# Side-chain swaps in a minibinder against an Actinomycetes sulfurtransferase

The target was a sulfurtransferase from Actinomycetes, possibly a single domain of the full protein. Its site combined aromatic and aliphatic side chains on strands with several loops and a stretch of helix.

Target sequence: MGVNYMVVAMDPTQQMIDAEAFLQAAQRRWPGCQAVVEDPATHISDATVVSPPDAPPFSVIHFPDNRFITTDAHPQVAAEIAAWIRSLHPDPSLVLWYTDEGFTGHTVLTPGITPTQIDHQWVDHRDHDPYTEYPQYVY

Starting binder, a helical design of 82 residues: MEEIRKEFDRLLKLLKEKIKTSSAEASRVVLLLGDVLKKVPSEKLDEFFQEIIDTIEENSGGNGEALESSARFFYDMIKKAR

Predicted complex (target, then binder):
């Protein structure tokens, strides 16, 4: 079972693009990808993108409240996916985190952020208490 | 409190199912359980948190470390806010 990386809208009143827009954007970004609308009888996710058959394999999974997008891509590709997701959202007030499935750290995805910046700006939660930086997003 | 318990139990059942079939969906369910923990009174918070941990440990076959870490992140954040 691989590691998942996630892009999360941390403010519960905010949203990313919906499933239809997500699939359309993914088809433009990865020509030849598989764009799947998920069956709600079997999945809680609503859309999945599978990398093209001639590329390294990964999936990107979108969820119905538009607050959560995951990927099982390797870390370098996961950062590229996160930067791509941020680029689809021009609103600078939208607070997006790039994080791992264990919430062991995060990078705040600011508009225009690059994959290199995502890796370099990662904050390890063992060394840095996110509550002191983001008390307004207490879950 | 009846509404909080009902939703929490629904999500625990869903977590049990998704741990076995999809790590991405299981991770999503833990995030949703974190949202429910925010509504739980301080006196019950430890009890609800332990139920999440027990569910993960009973159903993950020893592979639940990331899901437990995620649940602990939300629990710790809630405790610090209170």
């Amino acid at each position: 079972m691989g590691v998942n990386y996630m892009v999360v809208a941390m403010d519960p009143t905010q949203q990313m693009i919906d499933a239809e827009a997500f699939l359309q954007a993914a088809q433009r970004r990865w020509p030849g990808c598989q764009a799947v609308v998920e069956d709600p009888a079997t999945h809680i996710s609503d859309a999945t993108v599978v990398s093209p058959p001639d590329a390294p394999p990964f999936s990107v999974i979108h969820f119905p409240d538009n607050r959560f997008i995951t990927t099982d891509a390797h870390p370098q590709v996961a950062a590229e996916i996160a930067a791509w997701i941020r680029s689809l959202h021009p609103d600078p007030s939208l607070v997006l985190w790039y994080t791992d499935e264990g919430f062991t750290g995060h990078t705040v995805l600011t508009p225009g952020i690059t994959p290199t910046q995502i890796d370099h700006q990662w904050v390890d939660h063992r060394d840095h208490d996110p509550y002191t930086e983001y008390p307004q997003y207490v879950y | 409190m009846e509404e909080i318990r009902k939703e929490f139990d629904r999500l625990l059942k869903l977590l049990k199912e998704k741990i076995k079939t999809s790590s991405a969906e299981a991770s999503r369910v833990v995030l949703l359980l974190g949202d429910v923990l925010k509504k739980v009174p301080s006196e019950k918070l430890d009890e609800f948190f332990q139920e999440i941990i027990d569910t993960i440990e009973e159903n993950s076959g020893g592979n639940g470390e990331a899901l437990e870490s995620s649940a602990r992140f939300f629990y710790d954040m809630i405790k610090k806010a209170r």

All structures and rankings here were predictions drawn from a modeled interface, and none was measured. Each mutant was built from and compared with the parent, meaning the best design up to that point.

## Helix 2 and the target's C-terminus

K38R/E68K ranked higher than the starting design and became the parent. On binder helix 2, R38 lay against the target's last residue, Y139, as the lysine had. Position 68, on binder helix 4, made no lasting target contact with either charge. The contacts did not explain the gain, and neither swap could be credited alone.

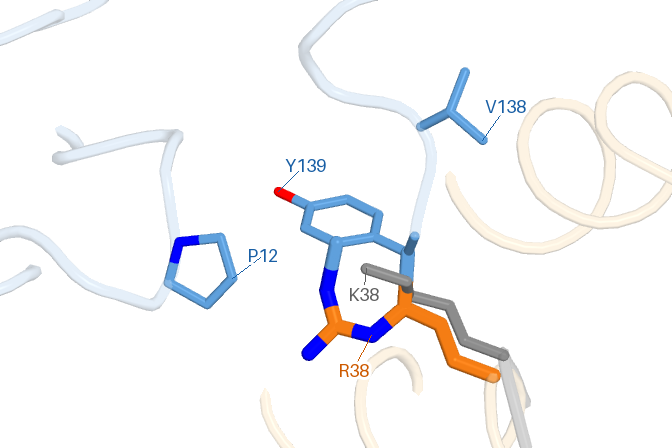
K38R beside target P12, V138 and Y139, with the old side chain in gray, the new one in orange and target residues in blue. Throughout, dashed lines are the polar contacts of just the one model drawn; the text follows the consensus of the predictions, so the two can differ.

R38E ranked about level with the parent and was not kept. The glutamate only grazed target Y139, while binder L31 picked up a contact with target F103. Since reversing the charge made little difference, a positive residue at 38 appeared unnecessary.

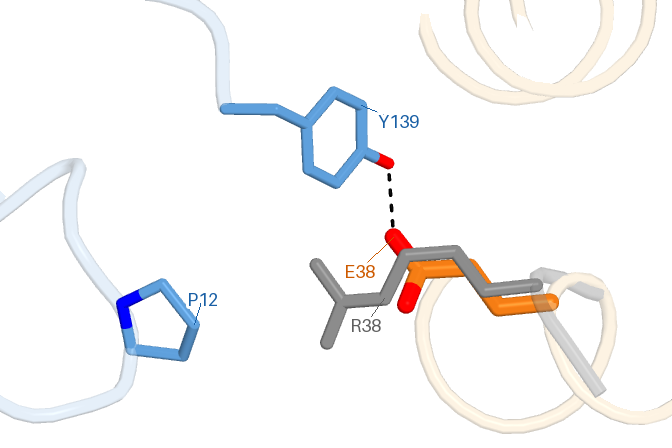
R38E with target P12 and Y139.

## Helix 4 near target F103

F74H/I78V ranked higher, and both swaps were carried forward. H74 rested on target F103 as the phenylalanine had, offering a smaller, more polar ring. Neither isoleucine nor valine at 78 engaged the target steadily. Nearby, binder M77 regained contacts with target P130 and V138 that it had made in the starting design. The smaller side chains may have let helix 4 settle more closely, though their separate effects were unknown.

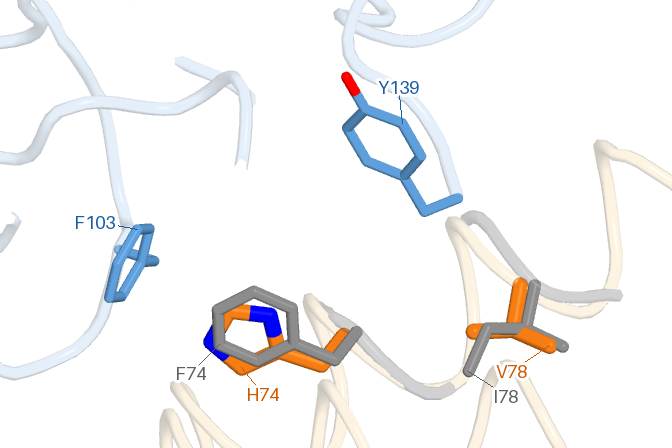
F74H/I78V with target F103 and Y139.

## Helix 2 across the strands and adjoining loops

With S27R/L31M, the design ranked lower, and the parent stayed. Binder S27 had hydrogen-bonded to target E101, whereas the arginine leaned on E101 and M6 without that bond. Binder M31 kept the leucine's contact with target F68 and added V8 and F103, but binder L14 lost touch with target I44. The longer side chains may have shifted the binder unfavorably, and either could have been responsible.

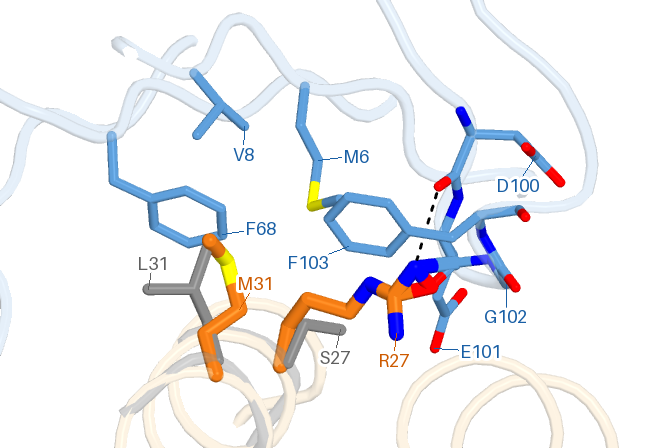
S27R/L31M among target M6, V8, F68, E101 and F103.

E25Y ranked far lower and was discarded. Binder E25 had nestled against target H43, I44 and F63, hydrogen-bonding to the backbone of I44 and S45 and to the S45 side chain. Tyrosine still reached I44 and F63 and bonded to S45, but the backbone bonds were gone. So were those from binder K18 to target T42 and from binder R38 to target Y139. A carboxylate can accept hydrogen bonds from neighboring backbone amides at once, which probably secured this loop in a way a bulky phenol could not.

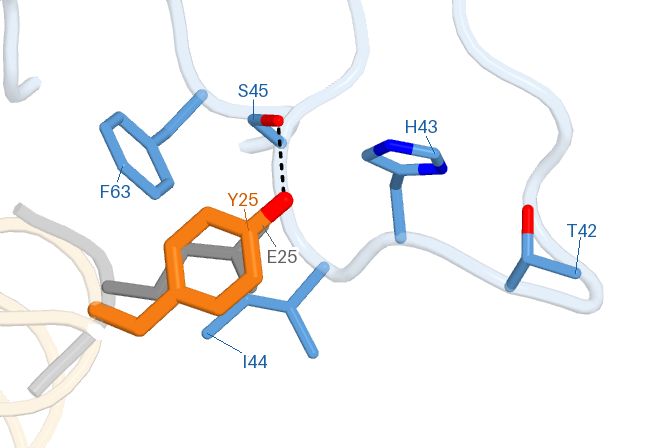
E25Y with target T42, H43, I44, S45 and F63.

## The rim around target Y131 and Y139

A81W left the ranking essentially unchanged and was not adopted. Near the end of binder helix 4, alanine had only skimmed target Y131, while tryptophan spread across Y131, V138 and Y139. Binder R38 lost its hydrogen bond to the target Y139 backbone. Covering more of this rim brought no net predicted benefit.

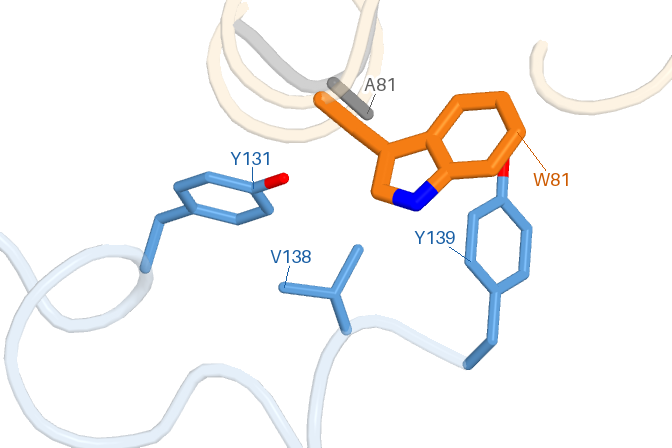
A81W with target Y131, V138 and Y139.

H74I/A81W ranked lower and was dropped. Isoleucine at 74 lost the contact with target F103, and W81 now lay on target P135. Binder L31 gained target F103 and binder F73 gained target Y131. Meanwhile, the salt bridge from binder D35 to target R67 broke, as did the contact of binder M77 with target P130 and the backbone bond made by binder R38. Because A81W alone had been neutral, H74I was the likely cause, at least in this pairing. A flat ring at 74 may suit target F103 better than a branched aliphatic group.

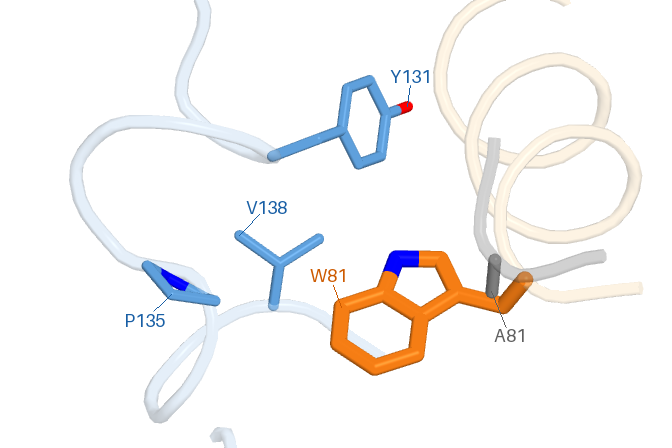
A81W with target Y131, P135 and V138.

R38Y ranked about the same as the parent, which was retained. Arginine had rested against target Y139 and hydrogen-bonded to its backbone, but tyrosine hardly reached it. A backbone hydrogen bond between binder K80 and target Y131 also disappeared. Both bonds therefore seemed dispensable.

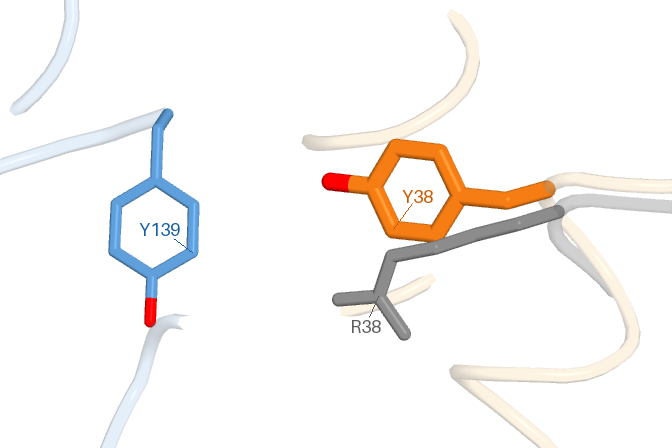
R38Y beside target Y139.

K80R made no appreciable difference to the ranking and was set aside. On binder helix 4, arginine preserved the lysine's salt bridge with target D129 and its contact with Y131, as expected of another long, positive side chain. The backbone bond with Y131 was lost, along with the one from binder R38 to target Y139, at no evident cost.

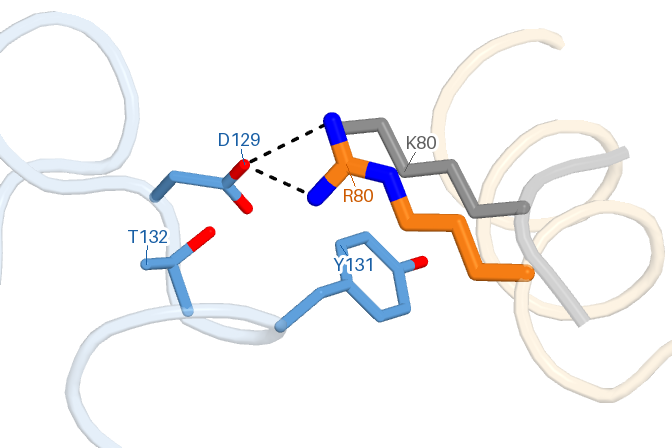
K80R with target D129, Y131 and T132.

## Helix 4 along target G102 and the neighboring aromatics

S23A/F73P ranked far lower and was rejected. On binder helix 2, alanine could not make the serine's hydrogen bond to target N4. On helix 4, F73 had sat among target W97, F103, H125 and P130, whereas proline met only F103 and Y131. Binder S70 lost its contact and backbone hydrogen bond with target G102, and binder D35 lost its salt bridge to target R67. Proline removes the aromatic ring and lacks the amide hydrogen that a helix uses, so it plausibly did much of the harm, but its effect was not separated from that of S23A.

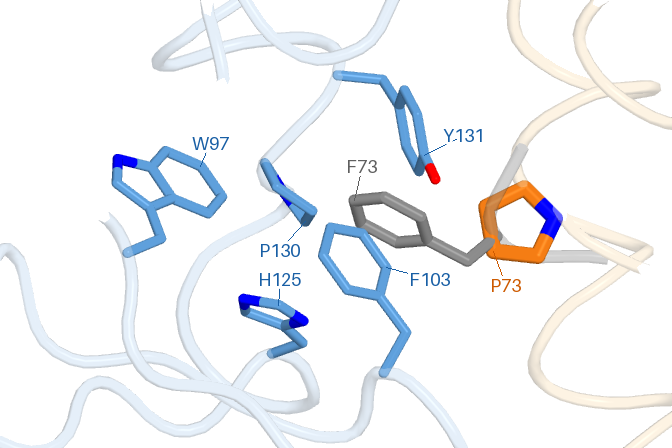
F73P among target W97, F103, H125, P130 and Y131.

The S70Y mutant ranked far lower than the parent and went no further. Serine had sat close against target G102, with the two backbones hydrogen-bonded. Tyrosine gave this up and reached to target M6 and F103. Binder F73 came away from target H125 and P130, and binder H74 from target F103. New contacts from binder A24 to target T70 and from binder D76 to target Y131 did not compensate. The large ring probably wedged helix 4 away from a loop that a small residue could approach closely.

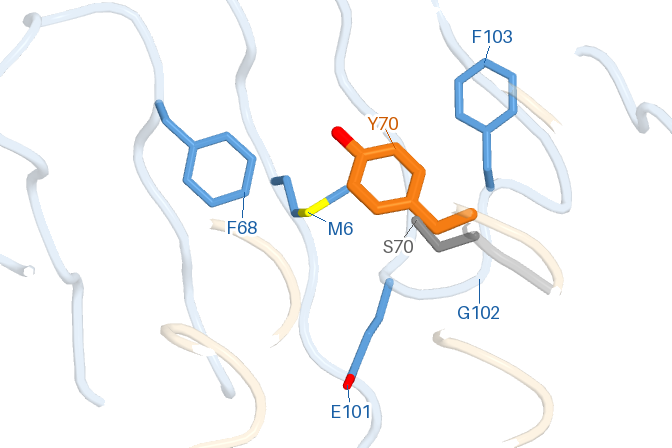
S70Y with target M6, F68, E101, G102 and F103.

## Helix 2 beside target F63 and F68

R28Y ranked higher, making this mutant the new parent. Arginine had stretched over target I44, F63 and F68 and formed a salt bridge with D65. Tyrosine kept those nonpolar partners, also lay against P64 and D65, and replaced the salt bridge with a hydrogen bond. Binder K18 gained contact with target I44 and binder A24 with target T70, while binder R38 lost its bond to the target Y139 backbone. The ring likely fitted this hydrophobic patch better while still offering D65 a polar partner.

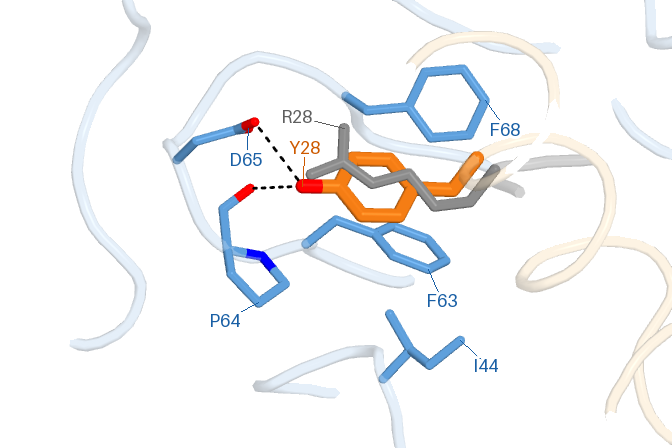
R28Y with target I44, F63, P64, D65 and F68.

## The target's C-terminal stretch and binder helix 1

R38D/K80S ranked on a par with the parent and was not carried forward. Binder R38 had only brushed target Y139, and aspartate made no persistent contact. Serine at 80 stayed against target Y131 but gave up the salt bridge to D129, while binder M77 gained target M10. That salt bridge appeared to matter little, perhaps because water competes well for charges at an interface edge.

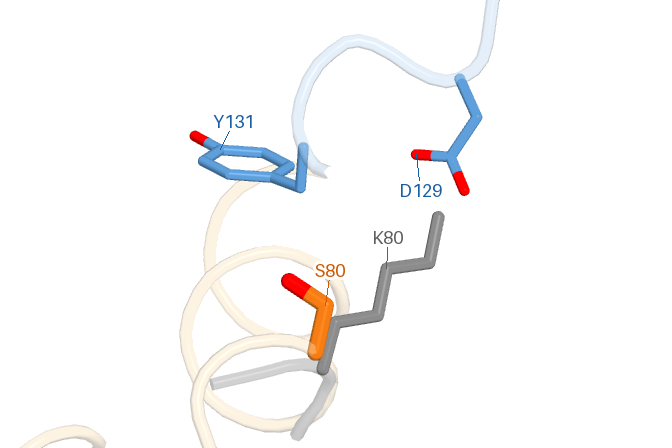
K80S with target D129 and Y131.

After E17K/R38A the ranking was again much the same, so the parent stood. Position 17, on binder helix 1, had no stable target partner before or after. Alanine at 38 made the same glancing contact with target Y139 as arginine. Binder L14 lost its contact with target I44 without an apparent penalty.

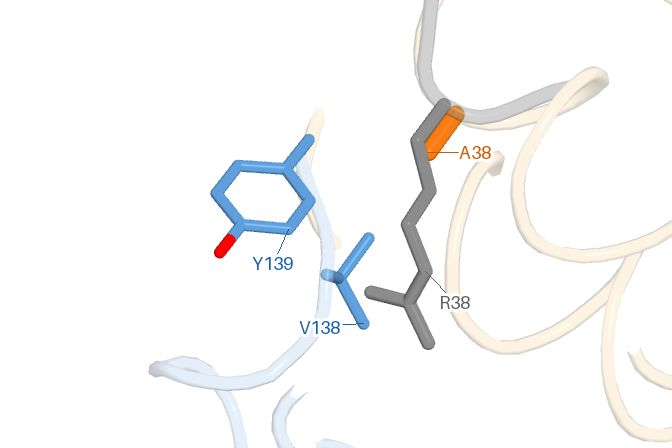
R38A with target V138 and Y139.

## The contact faces of helices 2 and 4

E25F/M77D ranked lower and was not kept. Binder F25 lay against target H43, I44, S45 and F63 but made none of the glutamate's hydrogen bonds. As with E25Y, binder K18 lost its bond to the target T42 backbone. Binder M77 had covered target P130, Y131 and V138, and the short, charged aspartate held none of them. Either the missing hydrogen bonds or the vacated nonpolar patch could have explained the decline.

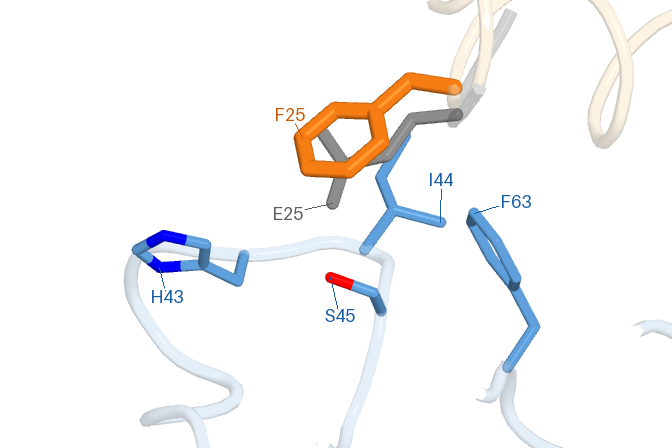
E25F with target H43, I44, S45 and F63.

Y28M/A66L also ranked lower, leaving the parent in place. Methionine at 28 still touched target F63 and F68 but lost I44, P64 and D65, including the hydrogen bond. On binder helix 4, leucine at 66 extended the alanine's contact with target E101 to V3 and G102. Losing the tyrosine's broad fit was a plausible cause, although crowding by the leucine could not be excluded.

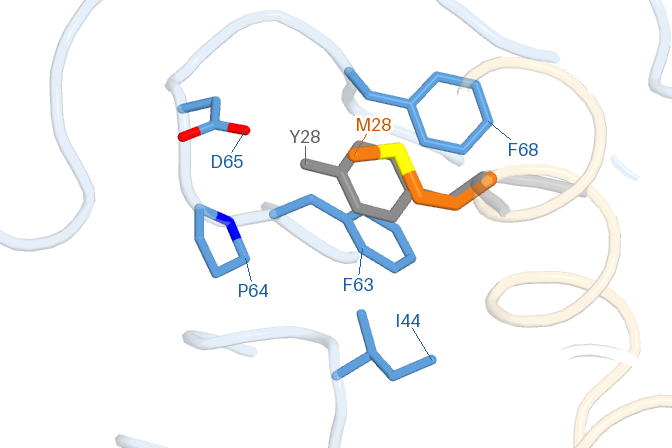
Y28M with target I44, F63, P64, D65 and F68.

A81G ranked about even with the parent and was not adopted. Alanine had made only faint contact with target Y131, V138 and Y139, and glycine made similarly faint contact with Y131 and Y139. Taken with the single swap A81W, this suggested that size mattered little at 81.

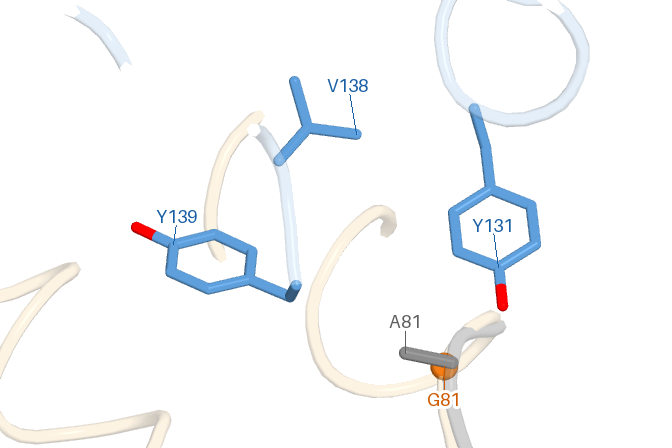
A81G with target Y131, V138 and Y139.

## The whole interface

The best design carried R28Y/K38R/E68K/F74H/I78V. It ranked far higher than the starting design, and its interface was predicted with confidence.

Final sequence: MEEIRKEFDRLLKLLKEKIKTSSAEASYVVLLLGDVLRKVPSEKLDEFFQEIIDTIEENSGGNGEALKSSARFHYDMVKKAR

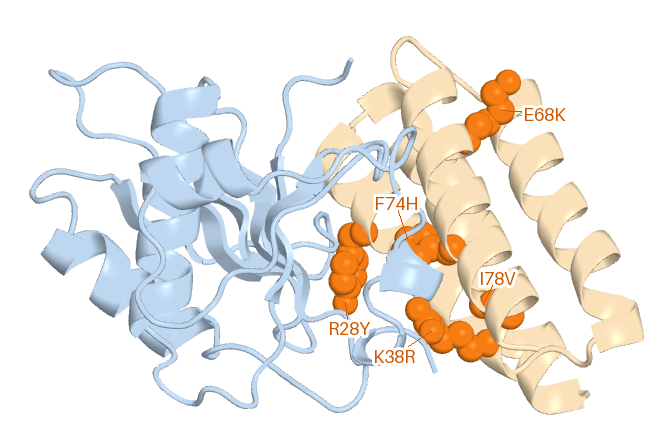
The whole final complex, with the target in pale blue, the binder in pale orange and side chains that differ from the start as orange spheres.

The predictions favored an interface carried by binder helices 2 and 4. On helix 2, they favored glutamate at 25 to hydrogen-bond with the backbone of target I44 and S45, and tyrosine at 28 to cover target I44, F63 and F68 while bonding to D65. On helix 4, they favored a small residue at 70, where serine allowed the backbone to meet target G102.

Paired swaps gave less direct support for phenylalanine at binder position 73 among target W97, F103, H125 and P130, a ring such as histidine at 74 beside target F103, and a nonpolar residue such as methionine at 77 over target P130, Y131 and V138. Binder positions 17, 38, 80 and 81 appeared tolerant, so contacts there offered little predicted return.

The changes to avoid, according to the predictions, were an aromatic ring at binder position 25 and bulk at 70. With the uncertainty of paired swaps, they also included proline at 73, isoleucine at 74, aspartate at 77 and longer side chains at 27 and 31 together. Touching more of the target did not help the ranking when it cost the backbone hydrogen bonds at target I44, S45 or G102.